An isoleucine in a loop of the target sits among side chains from the nanobody's CDR1 and CDR3, next to a set of strands that meet CDR2. The target is immunity protein 42 of a polymorphic toxin system from Providencia, or possibly one domain of it. All structures and effects on binding here are computed, not measured.

Target sequence: MSKNESWGNEKFVYGYCDFENYWGEDLSHVVLTHFVSGYFDITKKLLTSKEIYDIPNKAELKKVFTILFERNKIDSYDFWSLKLVTKSGEVYETKEPLRCTISIDDSEFVILGINGDAKTFYIAFSVMIGCNVKLEKVD

Starting nanobody: EVQLVESGGGLVQPGGSLTLSCAASGFTFSDDSMAWYRQAPGKKRELVATIFETGFPVYMDSVKGRFTISRDNAKNSVYLQMNSLRAEDTAVYYCAAKTNQSDYLSWGQGTLVTVSS

Predicted starting complex, target first:
Amino acid sequence: MSKNESWGNEKFVYGYCDFENYWGEDLSHVVLTHFVSGYFDITKKLLTSKEIYDIPNKAELKKVFTILFERNKIDSYDFWSLKLVTKSGEVYETKEPLRCTISIDDSEFVILGINGDAKTFYIAFSVMIGCNVKLEKVD
Amino acid sequence: EVQLVESGGGLVQPGGSLTLSCAASGFTFSDDSMAWYRQAPGKKRELVATIFETGFPVYMDSVKGRFTISRDNAKNSVYLQMNSLRAEDTAVYYCAAKTNQSDYLSWGQGTLVTVSS
């Protein structure tokens, strides 16, 4: 397991995300944003945002995003936003951040992906069934 | 009441194949994500494959290329086709559901798969 450092009163864990492109066409780029927020403390914490480029259709890329999250289950939830741009120039994105929390029992490895038939963004964990959300086209 | 009933387990030789079935009732099957889990003796229960309500599957690395998850919404059923079975695939296999109205998983009773010479 990777080492995690405590900083101040917070503990965090590195998460490593794969990305699967099942959109049906090549992508110019994808932007992933992740943060931690709570029900009582709504401050967005551990915010990360990263862009990857030139993703072929049907590619399964290993560990292309790194996030920070908490194993502490007290008032701690994971939120995800995704934007994709196809090589043909279409843009799709999450309408609002998706709450999909990495459980205490899940490993630090996460599978992220997109499905072009249903226009969805999905998240799969090692133990819990993840989440699946519609992406909206942006003009 | 959510009910999940697995079937299709049995004894098979290495390299063989089995199909597991999970019959679901008591919820709106077509809206839910479904998954197969397994638990080997002395080990923690682990996810094998997920199938979202859209029919899109995701596989853990240990089974990718060998197992296929599918669903038939008309029959309220989920299937796991297991090919190229190995001794390490020996486990009780459980069907699970995550309903749209709940963050909790519903579980079946499990079906035993034994891969042995």
């Amino acid at each position: 397991m990777s080492k995690n450092e405590s900083w101040g009163n917070e503990k965090f864990v590195y998460g490593y995300c794969d990305f699967e492109n099942y959109w049906g066409e090549d992508l110019s780029h994808v932007v992933l944003t992740h943060f931690v927020s709570g029900y009582f403390d709504i401050t967005k914490k551990l915010l990360t945002s990263k862009e990857i480029y030139d993703i072929p259709n049907k590619a399964e890329l290993k560990k292309v995003f790194t996030i920070l999250f908490e194993r502490n289950k007290i008032d701690s939830y994971d939120f995800w936003s995704l934007k994709l741009v196809t090589k043909s120039g279409e843009v799709y994105e999450t309408k609002e951040p998706l709450r999909c929390t990495i459980s205490i029992d899940d490993s630090e490895f996460v599978i992220l992906g997109i499905n072009g038939d249903a226009k969805t963004f999905y998240i799969a964990f090692s133990v819990m069934i993840g989440c699946n959300v519609k992406l909206e086209k942006v003009d | 009441e959510v009910q999940l009933v697995e079937s299709g387990g049995g004894l098979v030789q290495p390299g063989g194949s089995l199909t597991l079935s999970c019959a679901a009732s008591g919820f709106t099957f077509s809206d839910d994500s479904m998954a197969w889990y397994r638990q080997a003796p002395g080990k923690k229960r682990e996810l094998v494959a997920t199938i979202f309500e859209t029919g899109f599957p995701v596989y853990m690395d240990s089974v990718k290329g060998r197992f296929t998850i599918s669903r038939d919404n008309a029959k309220n059923s989920v299937y796991l086709q297991m090919n190229s079975l190995r001794a390490e695939d020996t486990a009780v296999y459980y069907c699970a559901a995550k309903t749209n109205q709940s963050d909790y998983l519903s579980w079946g009773q499990g079906t035993l798969v034994t891969v042995s010479s």

Numbering is sequential along each chain and follows no antibody scheme. Each candidate is compared with its parent, the best design so far.

## Phe56 to Leu

Can leucine stand in for the binder's Phe56 in CDR2? The substitution is predicted to weaken binding. The phenyl ring lies against the target's Tyr22, Asn115 and Tyr122, whereas leucine reaches only Asn115. Losing touch with one or both tyrosines probably accounts for the cost, and Phe56 stays.

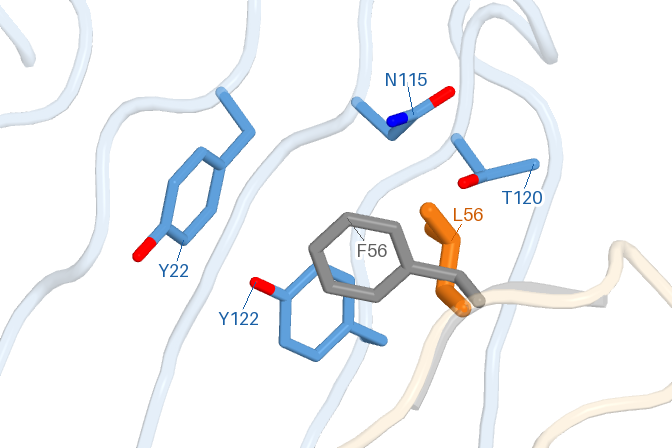
Phe56 to Leu, with the old side chain in gray, the new one in orange, and the target's Tyr22, Asn115, Thr120 and Tyr122 in blue. Throughout, dashed lines are the polar contacts of just the one model drawn; only those that persist from model to model count as bonds in the text.

## Ala35 to Trp and Val58 to Gly

What happens when Ala35 to Trp in CDR1 is paired with Val58 to Gly in CDR2? This candidate ranks far lower and cannot be placed reliably on the target. In the parent, Ala35 nestles against the target's Ile129, and Val58 covers its Ile111, Tyr122 and Ala124. Tryptophan may crowd the first site and glycine may leave the second bare, but their effects cannot be separated.

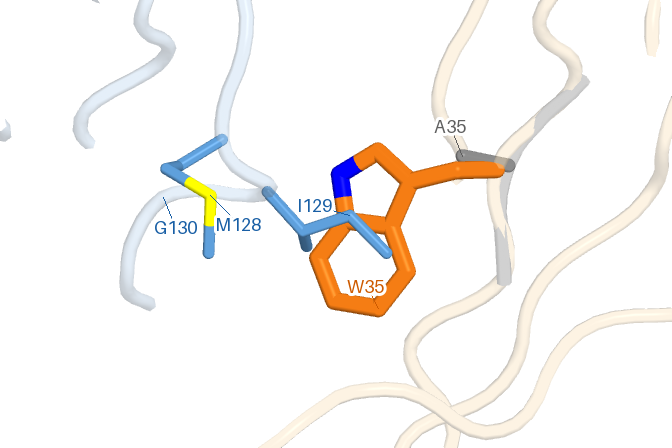
Ala35 to Trp, laid onto the parent's pose beside the target's Met128, Ile129 and Gly130.

## Ser33 to Asn

How does a longer polar side chain fare in CDR1, with Ser33 to Asn? It is predicted to strengthen binding. Serine only grazes the target's Ile129, while asparagine forms a hydrogen bond to the backbone of neighboring Gly130. The amide's extra reach seems to pay off, even though the binder loses contacts elsewhere with the target's Ile111, Lys62 and Glu20. Asn33 is carried forward.

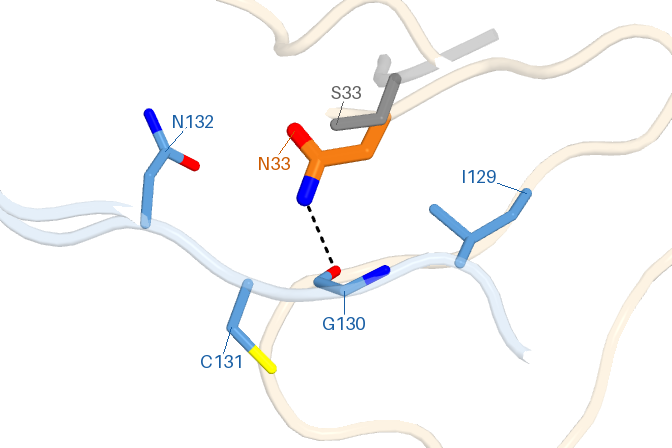
Ser33 to Asn beside the target's Ile129, Gly130, Cys131 and Asn132.

## Asp32 to Tyr and Met34 to Ile

What about the flanking CDR1 positions, with Asp32 to Tyr and Met34 to Ile? Together they rank higher, and both join the parent. Their own contacts do not explain why: position 32 has no lasting contact with the target, and position 34 only brushes its Ile129, before and after. Elsewhere, the binder regains its contacts with the target's Ile111 and Lys62, and its Asn100 settles against the target's Asn132. An indirect effect on loop shape is possible, though neither substitution can be credited alone.

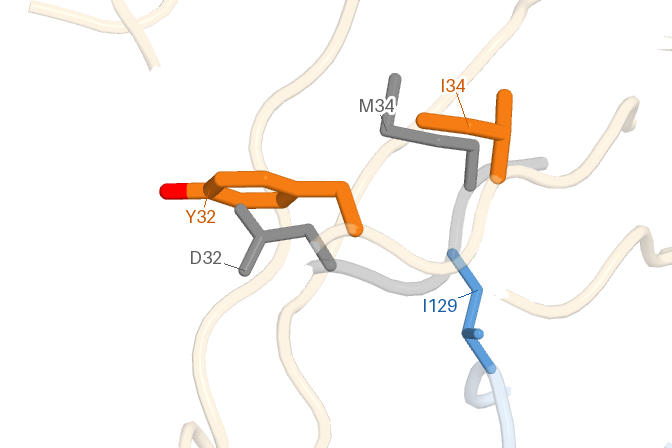
Met34 to Ile and Asp32 to Tyr, shown with the target's Ile129.

## Phe52 to Asp and Asp103 to Tyr

Can a ring and a charge trade places, through Phe52 to Asp in CDR2 and Asp103 to Tyr in CDR3? Predicted binding weakens sharply. Phe52 rests on the target's Tyr122, Cys131 and Asn132, of which aspartate just skims Asn132. Tyr103 lies against the target's Arg99 and hydrogen-bonds to it, but gives up the salt bridge that Asp103 makes there. Either loss could matter, and neither substitution is kept.

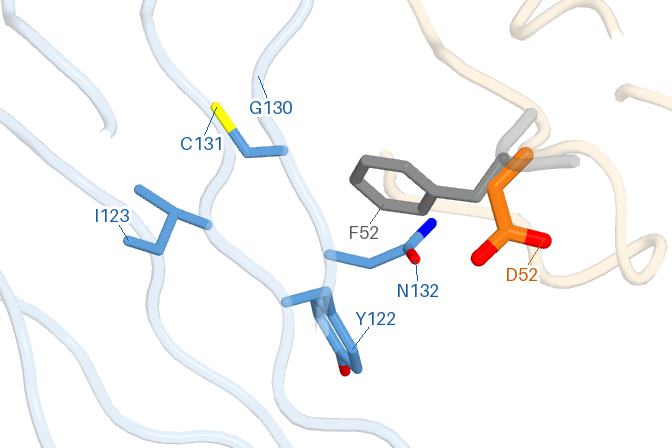
Phe52 to Asp among the target's Tyr122, Ile123, Gly130, Cys131 and Asn132.

## Val58 to Tyr and Tyr59 to Phe

How does CDR2 respond to Val58 to Tyr together with Tyr59 to Phe? The pair ranks far below the parent. Tyr58 keeps valine's partners and adds a hydrogen bond to the target's Glu20, while position 59 loses a faint contact with its Ile111. Nearby, the binder's Phe52 leaves the target's Tyr122, and its Glu53 loses a hydrogen bond to the target's Asn132. The pair may shift CDR2 enough to outweigh the added bond.

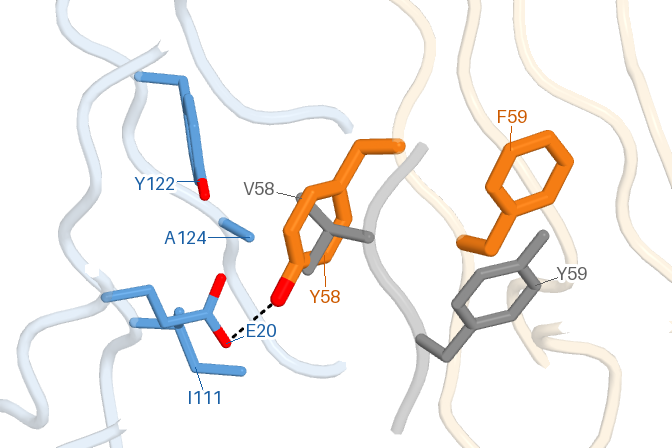
Val58 to Tyr and Tyr59 to Phe near the target's Glu20, Ile111, Tyr122 and Ala124.

## Thr54 to Asp

What does a negative charge do in CDR2, with Thr54 to Asp? The candidate ranks higher and becomes the parent. Threonine simply leans on the target's Ala118. Aspartate keeps that contact and adds hydrogen bonds to the target's Asn115 and Thr120. A carboxylate is a good acceptor for amide and hydroxyl donors, which likely suits it to this polar patch.

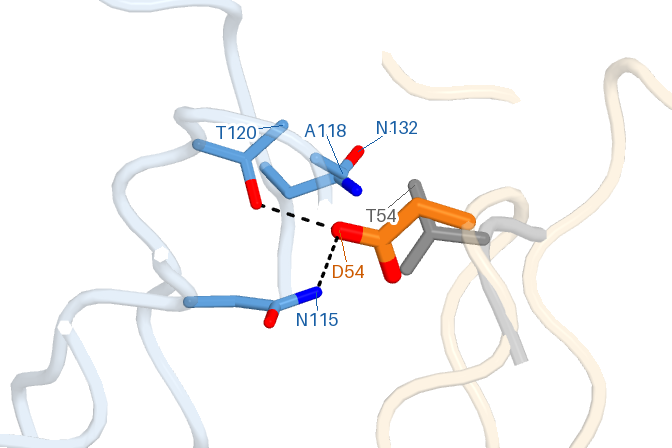
Thr54 to Asp facing the target's Asn115, Ala118, Thr120 and Asn132.

## Asp54 to Asn

Does the binder's Asp54 need its charge, or will Asn do? The neutral amide is predicted to weaken binding greatly. Despite its similar shape, it loses the hydrogen bonds to the target's Asn115 and Thr120 and keeps only glancing contact with the patch. Asparagine replaces an acceptor oxygen with a donor group, so the site may depend on the charge, the acceptor pattern or both.

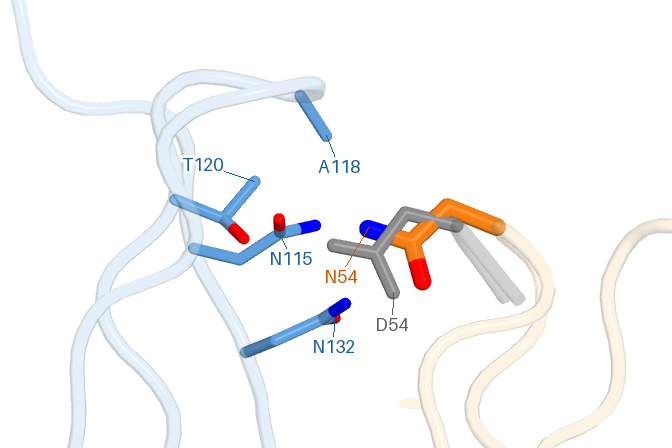
Asp54 to Asn with the target's Asn115, Ala118, Thr120 and Asn132.

## Asp54 to Ile

How does a hydrophobic option, Asp54 to Ile, compare? It ranks much lower. Isoleucine sits against the target's Ala118 and Thr120, but its side chain cannot form hydrogen bonds. Filling the space is apparently no replacement for aspartate's polar interactions.

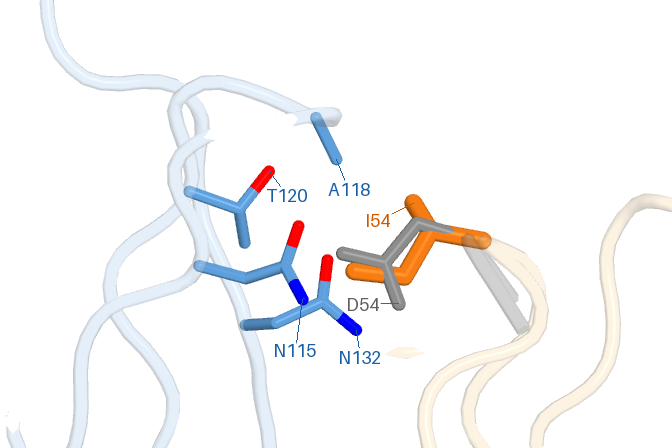
Asp54 to Ile next to the target's Asn115, Ala118, Thr120 and Asn132.

## Phe52 to Val

Is a smaller hydrophobic side chain enough in CDR2, with Phe52 to Val? Modelled binding is far weaker. The ring spans the target's Tyr122, Gly130, Cys131 and Asn132, and valine retains only Asn132. Because this substitution comes alone, it points more directly than the earlier aspartate candidate to the value of a broad side chain here.

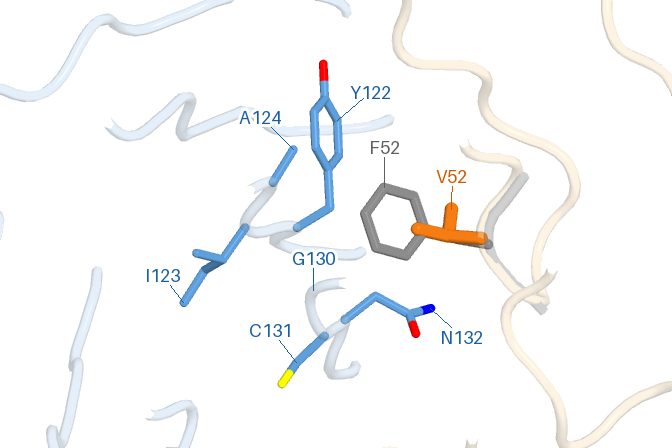
Phe52 to Val amid target residues including Tyr122, Gly130, Cys131 and Asn132.

## Asp54 to Glu and Asn100 to Asp

What follows from Asp54 to Glu in CDR2, combined with Asn100 to Asp in CDR3? The candidate falls far below its parent. Glutamate keeps the charge and hydrogen-bonds to the target's Thr120 and Asn132, but no longer to Asn115. Meanwhile, Asn100 rests against the target's Cys131 and bonds to both the backbone and side chain of Asn132, while Asp100 hardly reaches either residue. The longer acid, the lost amide or both could be responsible.

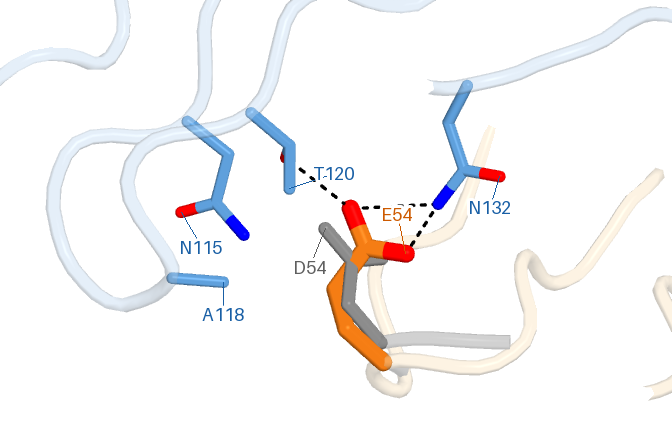
Asp54 to Glu beside the target's Asn115, Ala118, Thr120 and Asn132.

## Ala35 to Pro

Can CDR1 accommodate Ala35 to Pro? The substitution is predicted to weaken binding substantially. Proline still meets the target's Ile129, but the binder's Tyr37 loses contact with that residue, and its Asn33 loses the bond to the target's Gly130. New backbone hydrogen bonds appear elsewhere, and the binder's Asp61 comes close to the like-charged target Asp18. Proline restricts the backbone and lacks an amide hydrogen, so it may distort the surrounding fit.

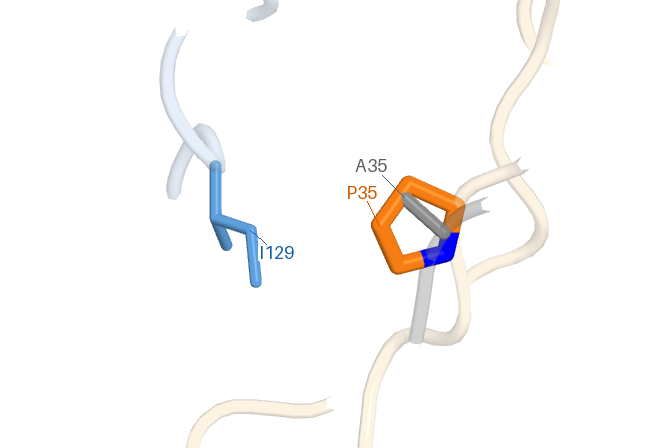
Ala35 to Pro against the target's Ile129.

## Ala35 to Glu

And what of a flexible, charged side chain there, with Ala35 to Glu? It ranks far lower, and no dependable model of the complex emerges. With no new contacts to inspect, a reasonable guess is that glutamate is too long or too polar for the space alanine occupies beside the target's Ile129.

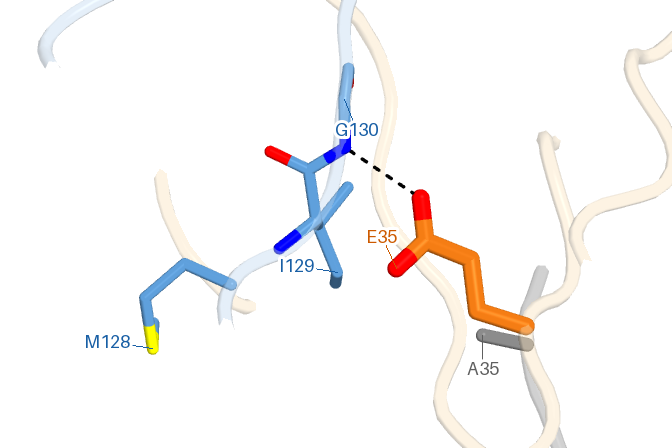
Ala35 to Glu with the target's Met128, Ile129 and Gly130.

## Glu53 to Asn

Does it matter if the binder's Glu53 in CDR2 becomes Asn? Predicted binding is essentially unchanged. Asparagine lies less snugly against the target's Asn132 but preserves a hydrogen bond to it, suggesting that neither glutamate's length nor its charge is essential. The parent keeps Glu53.

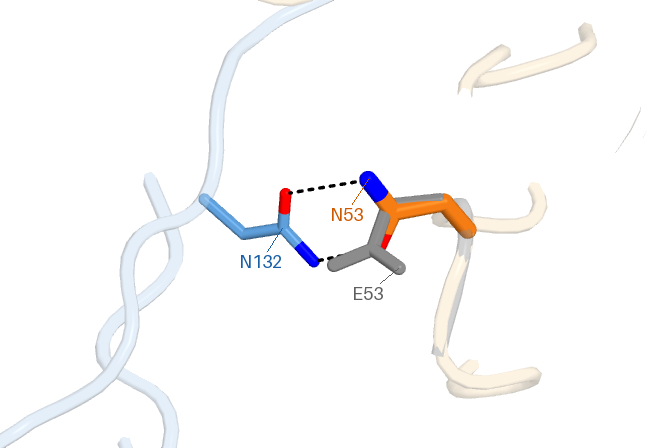
Glu53 to Asn beside the target's Asn132.

## Thr50 to Ser and Asn100 to Asp

How does Asn100 to Asp fare with a different partner, Thr50 to Ser in CDR2? This combination ranks much lower. Serine gives up only a marginal contact with the target's Ile129. Asp100 disengages from the target's Cys131 and Asn132, and the binder's Asp103 loses its salt bridge to the target's Arg99. Both candidates carrying Asp100 fare badly, which casts suspicion on it, although it is never tested alone.

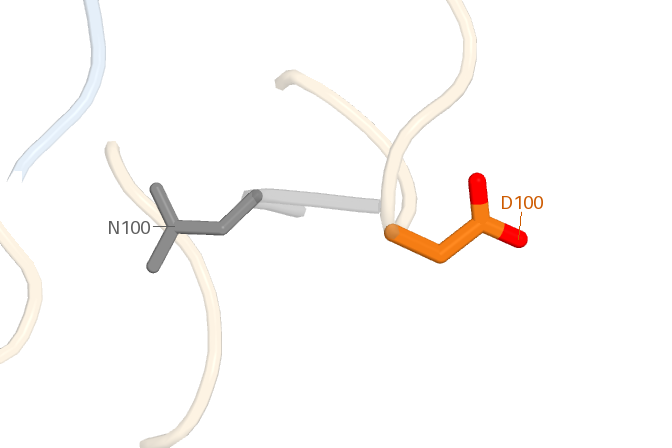
Asn100 to Asp, with the parent laid onto the new pose and no target residue close enough to draw.

## Phe56 to Val

What does the branched side chain of Phe56 to Val do in CDR2? The candidate ranks about level with the parent, so Phe56 remains. Valine loses the target's Tyr22 but keeps its Asn115 and Tyr122. Leucine, tried in an earlier parent, loses both tyrosines, hinting that Tyr122 is the more important partner. Framework salt bridges gained with the target's Lys62 and Glu20 may also compensate.

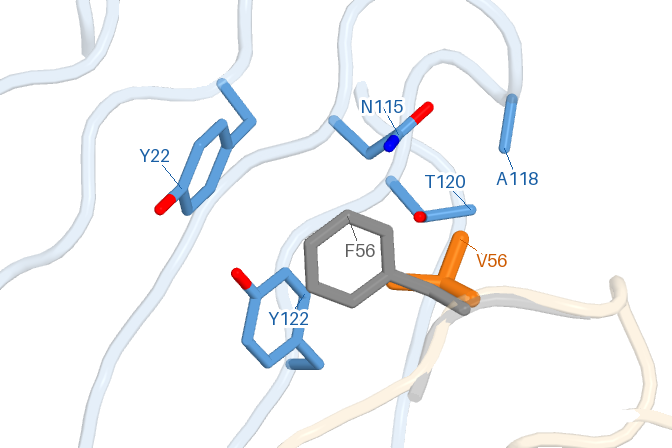
Phe56 to Val near target residues including Tyr22, Asn115 and Tyr122.

## What the target wants

The best design carries Asp32 to Tyr, Ser33 to Asn, Met34 to Ile and Thr54 to Asp. It ranks far above the start, and its interface is predicted with confidence.

Final nanobody: EVQLVESGGGLVQPGGSLTLSCAASGFTFSDYNIAWYRQAPGKKRELVATIFEDGFPVYMDSVKGRFTISRDNAKNSVYLQMNSLRAEDTAVYYCAAKTNQSDYLSWGQGTLVTVSS

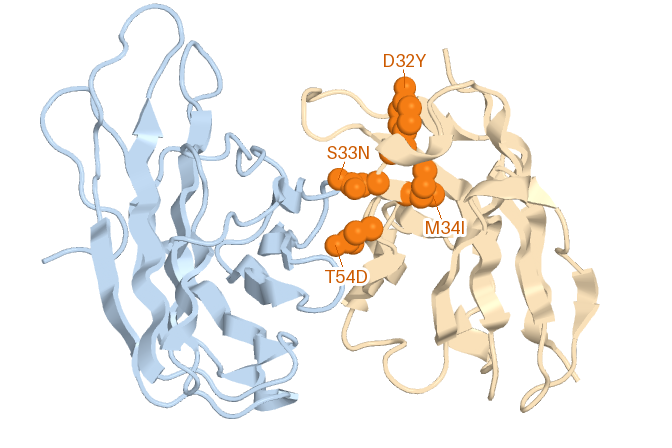
The final complex, with the target in pale blue, the binder in pale orange and the side chains that differ from the start as orange spheres.

Around the target's Ile129 loop, the predictions favor a small alanine at binder position 35 and an asparagine at 33 that reaches the loop's backbone. Tyr32 and Ile34 are favored as a pair. The binder's Tyr37, Leu47, Lys98 and Leu105 also line this loop, though none is varied.

Along the target's strands, the predictions favor a broad aromatic ring at binder position 52 and aspartate at 54, facing the target's Asn115 and Thr120. There is more freedom at 53, where glutamate and asparagine both supply a hydrogen bond, and at 56, where phenylalanine and valine both reach the target's Tyr122. Keeping the binder's Val58 for hydrophobic contact, Asn100 for hydrogen bonds and Asp103 for its salt bridge also looks favorable, although that evidence comes from paired substitutions.

The clearest changes to avoid, on these predictions, are proline or glutamate at 35, a small side chain at 52, and a neutral replacement for Asp54, even one of nearly the same shape.